Q: The target is the UPF0738 protein YjbL from Bacillus subtilis: MQNRIEILNATLSDDQLRLACQTEGNEAERKPSGQMLVDSDHFAFVYILELADSFEYVIIKEHVWPELKQAHAQKIPVVLEAGDQTIELAGLHEELEYLLENIKDNANYGEEMEEKVKRVFL

The starting minibinder is: NKKEERKRRKIKLLKKMIASFIKHAPKMTEEEKEDAKSIIIKFAATILDPIVLSIVIAILSLY

This is the structural model for those sequences.
Amino acid sequence: MQNRIEILNATLSDDQLRLACQTEGNEAERKPSGQMLVDSDHFAFVYILELADSFEYVIIKEHVWPELKQAHAQKIPVVLEAGDQTIELAGLHEELEYLLENIKDNANYGEEMEEKVKRVFL
Amino acid sequence: NKKEERKRRKIKLLKKMIASFIKHAPKMTEEEKEDAKSIIIKFAATILDPIVLSIVIAILSLY
Repeated sequence: MQNRIEILNATLSDDQLRLACQTEGNEAERKPSGQMLVDSDHFAFVYILELADSFEYVIIKEHVWPELKQAHAQKIPVVLEAGDQTIELAGLHEELEYLLENIKDNANYGEEMEEKVKRVFL
Repeated sequence: NKKEERKRRKIKLLKKMIASFIKHAPKMTEEEKEDAKSIIIKFAATILDPIVLSIVIAILSLY
């Protein structure tokens, strides 16, 4: 899949959750969209970054979820380290709260995704 | 209210994602197109009811 940013690891501190990714060092300006989606096929939350004429997708899989839960409980800012850029994923906690609230009523998530999310976040 | 503002923002981004896909689709492989469609559909599923979502899926299938 093109334009996916896979998260290698997450480091939680008192003031931020830092998401490390493998990057190719491009200089494209990335803007946080403040929007997320659920990728039930890959059991991931996805944060959307906007470029001038395209999009990039920050893929937050299960191995990151324990740290994400902790950051979410305290609304600690989540930042992406992409090469030389540090990008705060603005609006992430509001969107995550929305997605978590809708997990029961959204038939599009599938049972396995719902179960995995409930095990960690609910 | 906040729910209506969230919906408006998501629809605005969804329109941009669809427009970008349509613009670039002629130069994409079938695998790339299916991947882009999947992402658009999953994003649409966060806000659209099943009936409207099925319409979006049908439209995307034309490309």

A: All structures and binding effects discussed here are computed predictions, not experimental measurements.

Q: What happens in the first trial, with the binder substitutions R6M, K10R, A19E and H24N?

A: This variant is expected to be a weaker binder than the start. On helix 1, M6 gives up a salt bridge to the target's E95 and rests against E94, E95 and Y98, while R10 keeps much the same partners as lysine. N24 loses histidine's hydrogen bond to target D53, and E19 makes no lasting contact. The lost polar pairings may matter, but no single substitution can be blamed.

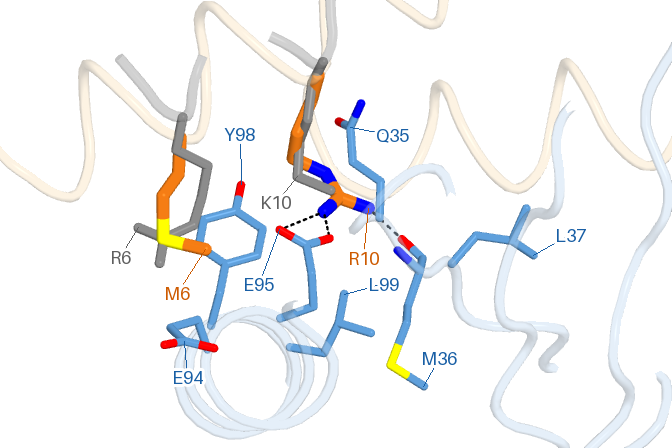
K10R and R6M, with old side chains in gray, new ones in orange, and target residues including Q35, E95 and Y98 in blue. Each close-up shows one of several predicted models, with close polar atoms joined by dashes; the text counts only contacts that most of the models share.

Q: What about M17L, S38K and K42Q, again on the starting design?

A: The prediction is a weaker binder. On helix 2, K42 pairs with the target's acidic D39 and D41, whereas neutral glutamine offers a hydrogen bond to D39 alone. K38 finds no stable partner, and on helix 1, L17 no longer reaches target I48. Either the lost charge pairing or the reduced nonpolar contact could contribute.

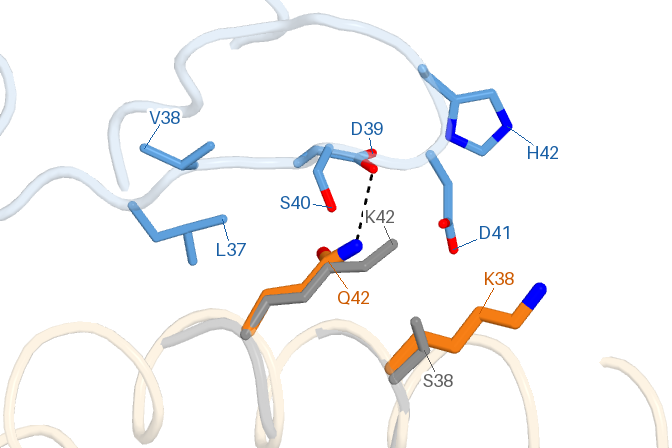
K42Q and S38K beside target D39, D41 and H42.

Q: How do E32Y, D35M, I39W and T46S fare together?

A: Binding is expected to stay about the same, so the start remains the best design so far. All lie on helix 2. The large W39 ring extends beyond target Y57 to R4, L37, V46 and I59, while Y32 and M35 meet the target's N-terminal segment. S46, lacking threonine's methyl group, loses contact with target L37 and L99. Gains and losses may cancel.

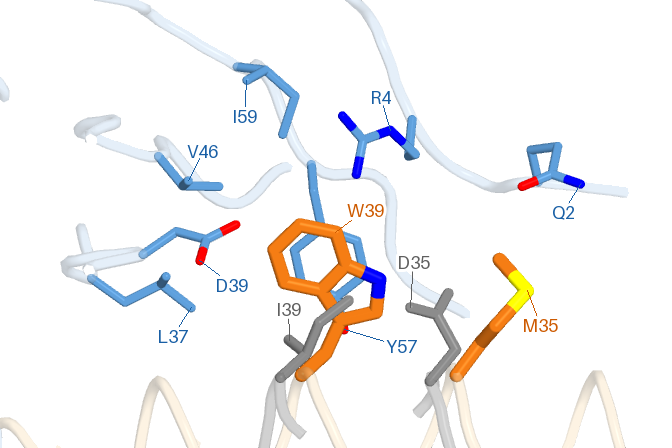
I39W and D35M with target Q2, R4, L37 and Y57.

Q: And A19K, H24N, D35E and K42L?

A: These are expected to make a weaker binder. L42 lies against the target's L37 and D39 but cannot form lysine's salt bridges. N24 hydrogen-bonds to the backbone of target D53, E35 leans on target R4, and K19 has no regular partner. Position 42 has again lost its charge, though the accompanying substitutions leave the cause open.

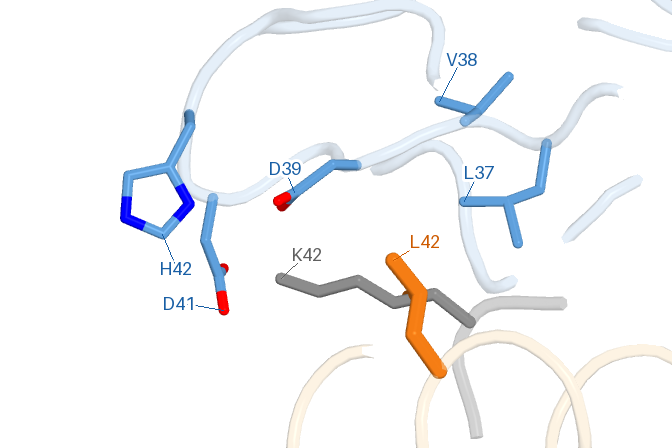
K42L near target L37, D39 and D41.

Q: What does K10Q do alone?

A: It is expected to give a stronger binder, which becomes the best design so far. Glutamine keeps the hydrogen bond to the target's Q35 but loses lysine's salt bridge to E95, its bond to the M36 backbone and its contact with Y98. Elsewhere, binder S20 gains contact with target F55, while binder T46 loses some of its own. These contacts do not readily explain the improvement.

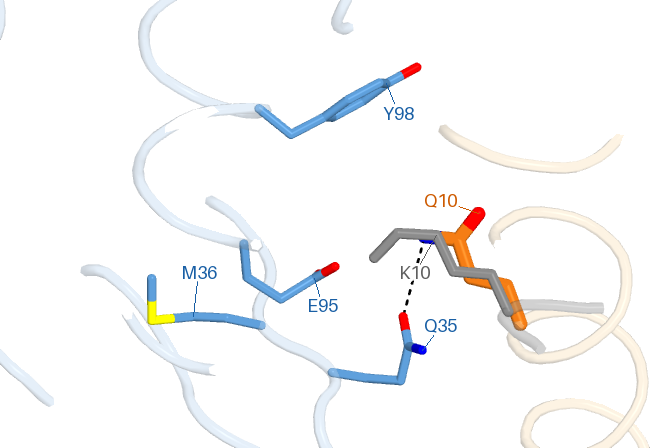
K10Q with target Q35, M36, E95 and Y98.

Q: With Q10 in place, what comes of H24K, S38R and A45K?

A: A comparable binder is expected, and none is carried forward. R38 forms new salt bridges with the target's D39 and D41, but also approaches its positively charged R4, which may offset the attraction. K24 trades a hydrogen bond for a salt bridge with target D53, and K45 only grazes target N108.

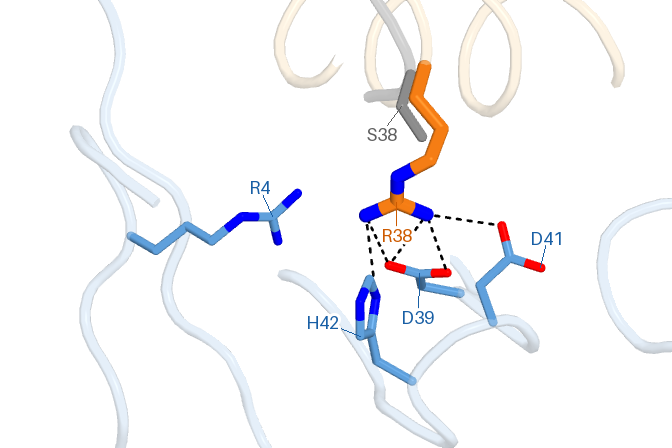
S38R among target R4, D39, D41 and H42.

Q: What if K7M and H24K accompany Q10K?

A: Predicted binding is essentially level, so the K10Q design stays. The restored K10 regains the target's E95 and Y98, K24 bonds to the backbone of target D53, and M7 has no consistent contact. The binder also shifts on the target, which makes individual effects harder to separate.

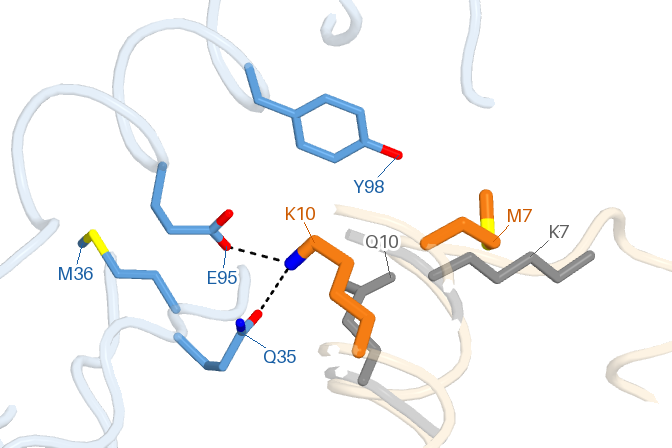
Q10K and K7M with target Q35, E95 and Y98.

Q: How does the trial with R6M, A36G and L48Q turn out?

A: It is expected to yield a stronger binder, and all three join Q10 in the best design so far. In a binder loop, Q48 now rests on the target's N102, where leucine made no lasting contact. M6 drops the salt bridge to target E95 and lies along E94 and Y98. G36 has no direct partner, but binder T46 regains contact with target L37, L99 and the Y98 backbone. A polar residue at 48 plausibly suits the neighboring asparagine, although the credit belongs to the whole set.

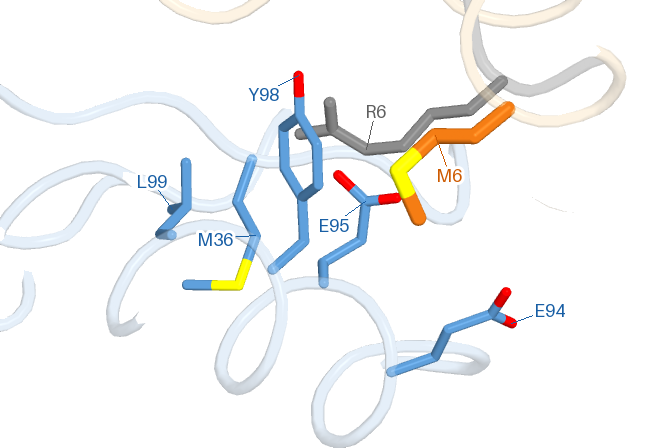
R6M beside target E94, E95 and Y98.

Q: What follows from adding L13F, A19E, D35E and Q48E?

A: The result is expected to bind about equally well and is not kept. On helix 1, F13 retains leucine's contacts with the target's Q35, I48, E50 and F55 and also reaches S33. E48 hydrogen-bonds to target N102 and N106, E35 preserves a salt bridge to target R4, and E19 remains unengaged. However, binder S20 loses its hold on target D53 and F55, perhaps balancing the additions.

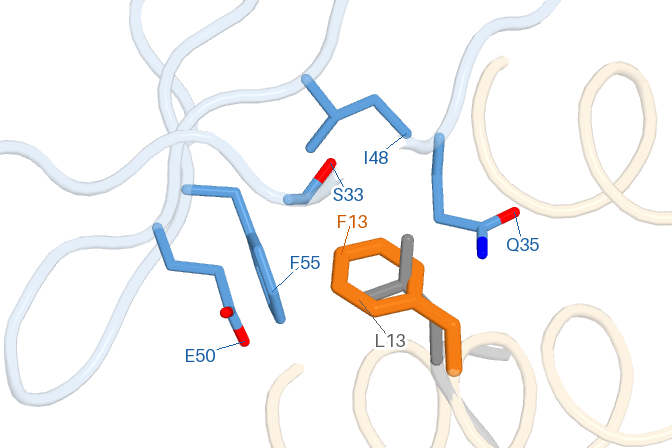
L13F with target S33, Q35, I48, E50 and F55.

Q: And L13F and Q48E combined with M6R and Q10K?

A: This is expected to be a slightly stronger binder, and it becomes the best design so far. F13 again reaches the target's S33, and the E48 carboxylate accepts hydrogen bonds from target N102 and N106. R6 and K10 both pair with target E95 and lie against Y98, an arrangement suited to long side chains with positive tips. The small gain cannot be assigned to any one of them.

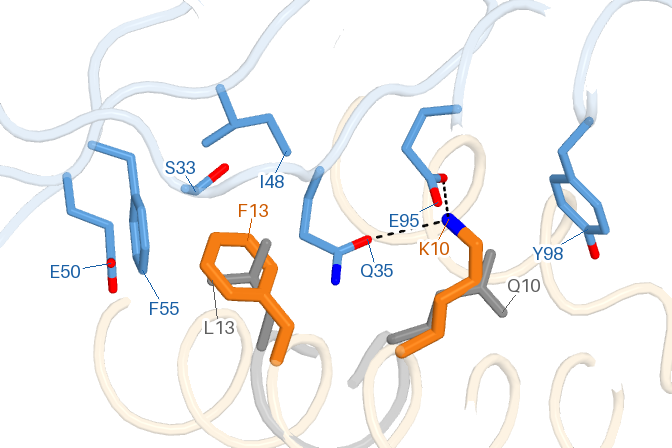
L13F and Q10K with target Q35, F55, E95 and Y98.

Q: From there, what do R6I, S20Q, I39F and E48N do?

A: They leave expected binding much as it was and are set aside. F39 adds the target's Q2, R4 and L37 to the existing contact with Y57, and Q20 keeps serine's partners. Meanwhile, I6 cannot pair with target E95, and N48 loses the hydrogen bond to target N106. As with tryptophan, a larger ring at 39 touches more surface without a net gain for the variant.

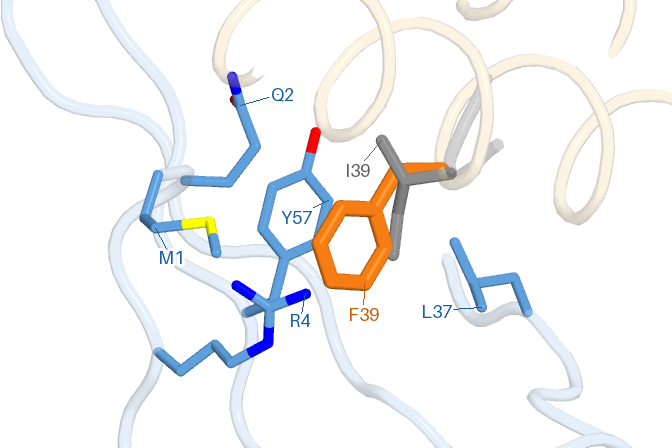
I39F near target Q2, R4, L37 and Y57.

Q: What about R9Y, D35V, K42M and E48Q?

A: Neither a stronger nor a weaker binder is expected, so nothing changes. V35 and M42 forfeit salt bridges to the target's R4, D39 and D41, and Q48 loses glutamate's hydrogen bonds. In exchange, Y9 meets target Q35, V35 meets target Q2, and M42 lies along target L37 and D39. A charge at 42 therefore appears dispensable in some settings.

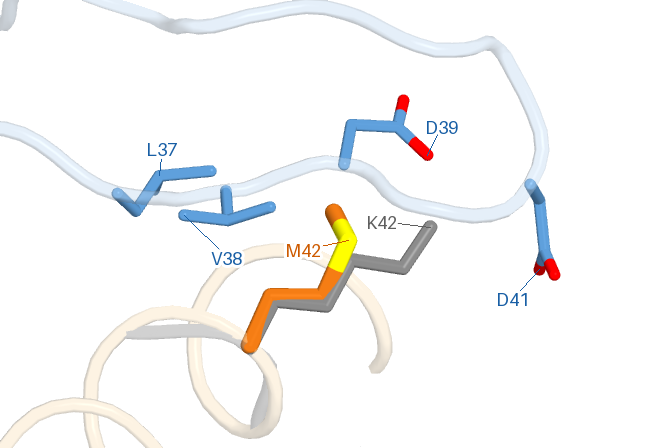
K42M beside target L37, D39 and D41.

Q: How does the design respond to R6D, F13M, M17K and E48Y?

A: It is expected to be a far weaker binder, and the set is dropped. No reliable placement on the target emerges, so only the old contacts offer clues. D6 puts a negative charge where arginine paired with the target's E95, and K17 puts a positive one where methionine met the target's nonpolar I48 and F55. Both are plausible causes, but the F13 ring and E48 carboxylate disappear too.

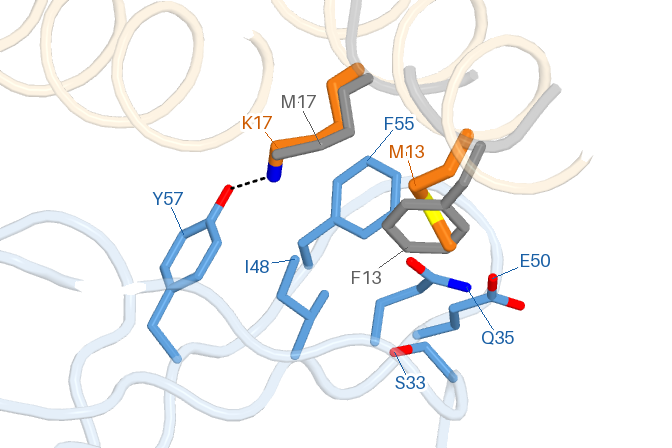
F13M and M17K with target I48, F55 and Y57.

Q: What does F13L do by itself?

A: About the same binding is predicted, and F13 stays. Leucine misses the target's S33 but still covers Q35, I48, E50 and F55. This isolated comparison suggests that either hydrophobic side chain serves, with no need for an aromatic ring.

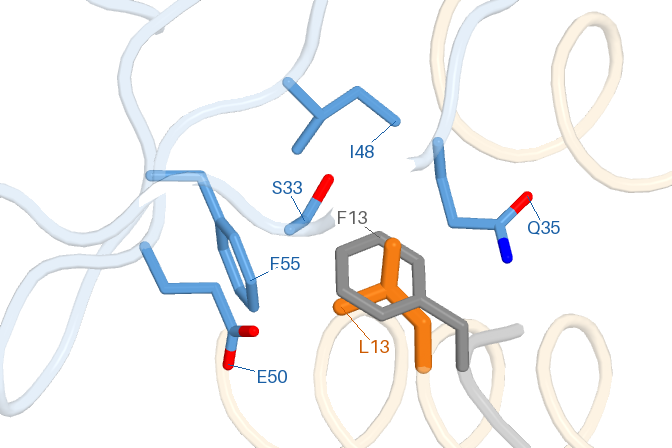
F13L among target S33, Q35, I48, E50 and F55.

Q: And R6M, K15V, H24N and E48Q?

A: This variant is expected to be a similar binder and is not adopted. M6 stays against the target's E95 and Y98 without a salt bridge, N24 bonds to the backbone of target D53, and Q48 touches target N102 without hydrogen bonding. V15 has no regular partner. R6M and H24N also appeared in the first trial, so they do not always bring a setback.

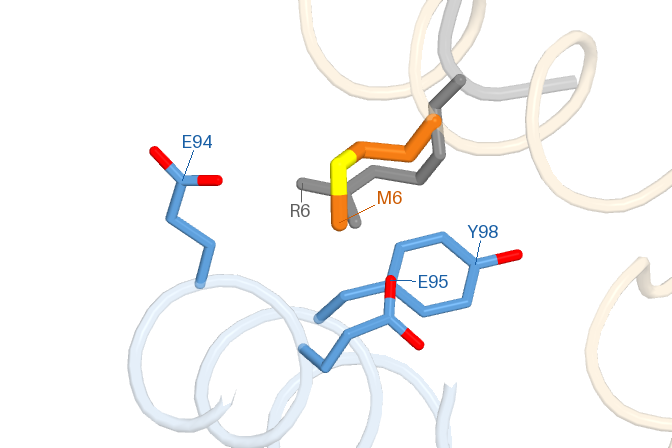
R6M with target E94, E95 and Y98.

Q: What happens with F13L, E48Q and L62Q?

A: Little change in binding is expected, leaving the best design so far in place. L13 again loses the target's S33, Q48 only brushes target Y98, N102 and N106, and Q62 on helix 3 stays out of the interface. The E48 hydrogen bonds do not seem essential.

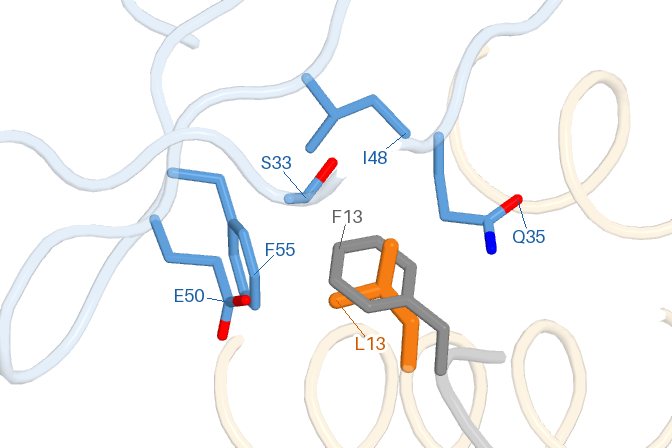
F13L near target Q35, I48 and F55.

Q: What about E32L alone?

A: An equivalent binder is expected, so E32 is retained. On helix 2, leucine replaces glutamate's hydrogen bond to the target's Q2 with one from its own backbone, and also touches M1. Binder S20 loses its contacts with target D53 and F55. Position 32 seems to tolerate both charged and nonpolar side chains.

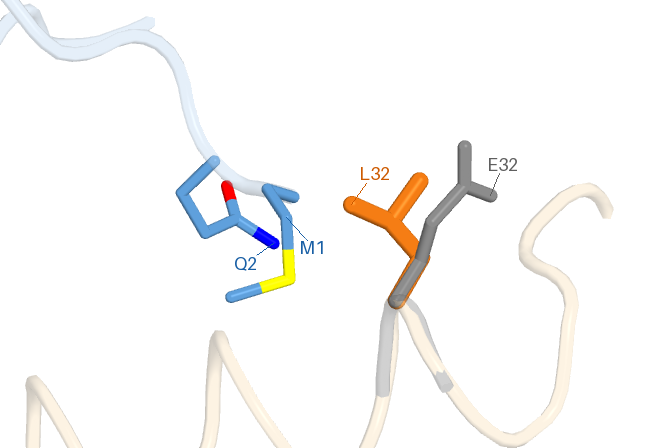
E32L beside target M1 and Q2.

Q: Which design is best overall?

A: The one from the tenth trial, which is expected to be a far stronger binder than the start. Positions 6 and 10 have returned to their starting residues, leaving L13F, A36G and L48E as the net substitutions.

Its sequence is: NKKEERKRRKIKFLKKMIASFIKHAPKMTEEEKEDGKSIIIKFAATIEDPIVLSIVIAILSLY

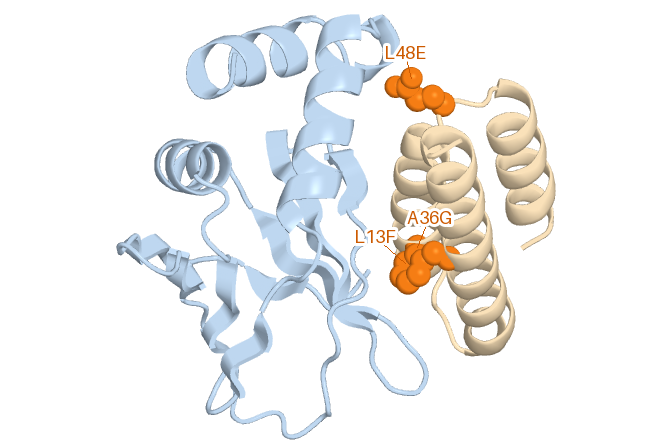
The final complex, with the target in pale blue, the binder in pale orange and the side chains that differ from the start as orange spheres.

Q: What does this target want from a binder?

A: The predictions favor a hydrophobic center against the target's strands. Phenylalanine or leucine at binder position 13, together with M17, I39 and F43, covers target L37, I48, F55 and Y57. Binder T46 adds both nonpolar contact and hydrogen bonds to the target's backbone.

Around that center, the favored design has complementary polar groups: R6 and K10 at target E95, K16 at target E50, K23 and H24 at target D53, D35 at target R4, and K42 at target D39 and D41. Several are negotiable, since methionine at 6 and glutamine at 10 also appear in improved designs. At loop position 48, glutamate, glutamine and asparagine all appear compatible with target N102 and N106.

The predictions argue most against combining an acid at 6 with a charge at 17, although neither is isolated from the other substitutions in that trial. They also suggest care in replacing K42, and they show no clear reward for extra bulk at 39.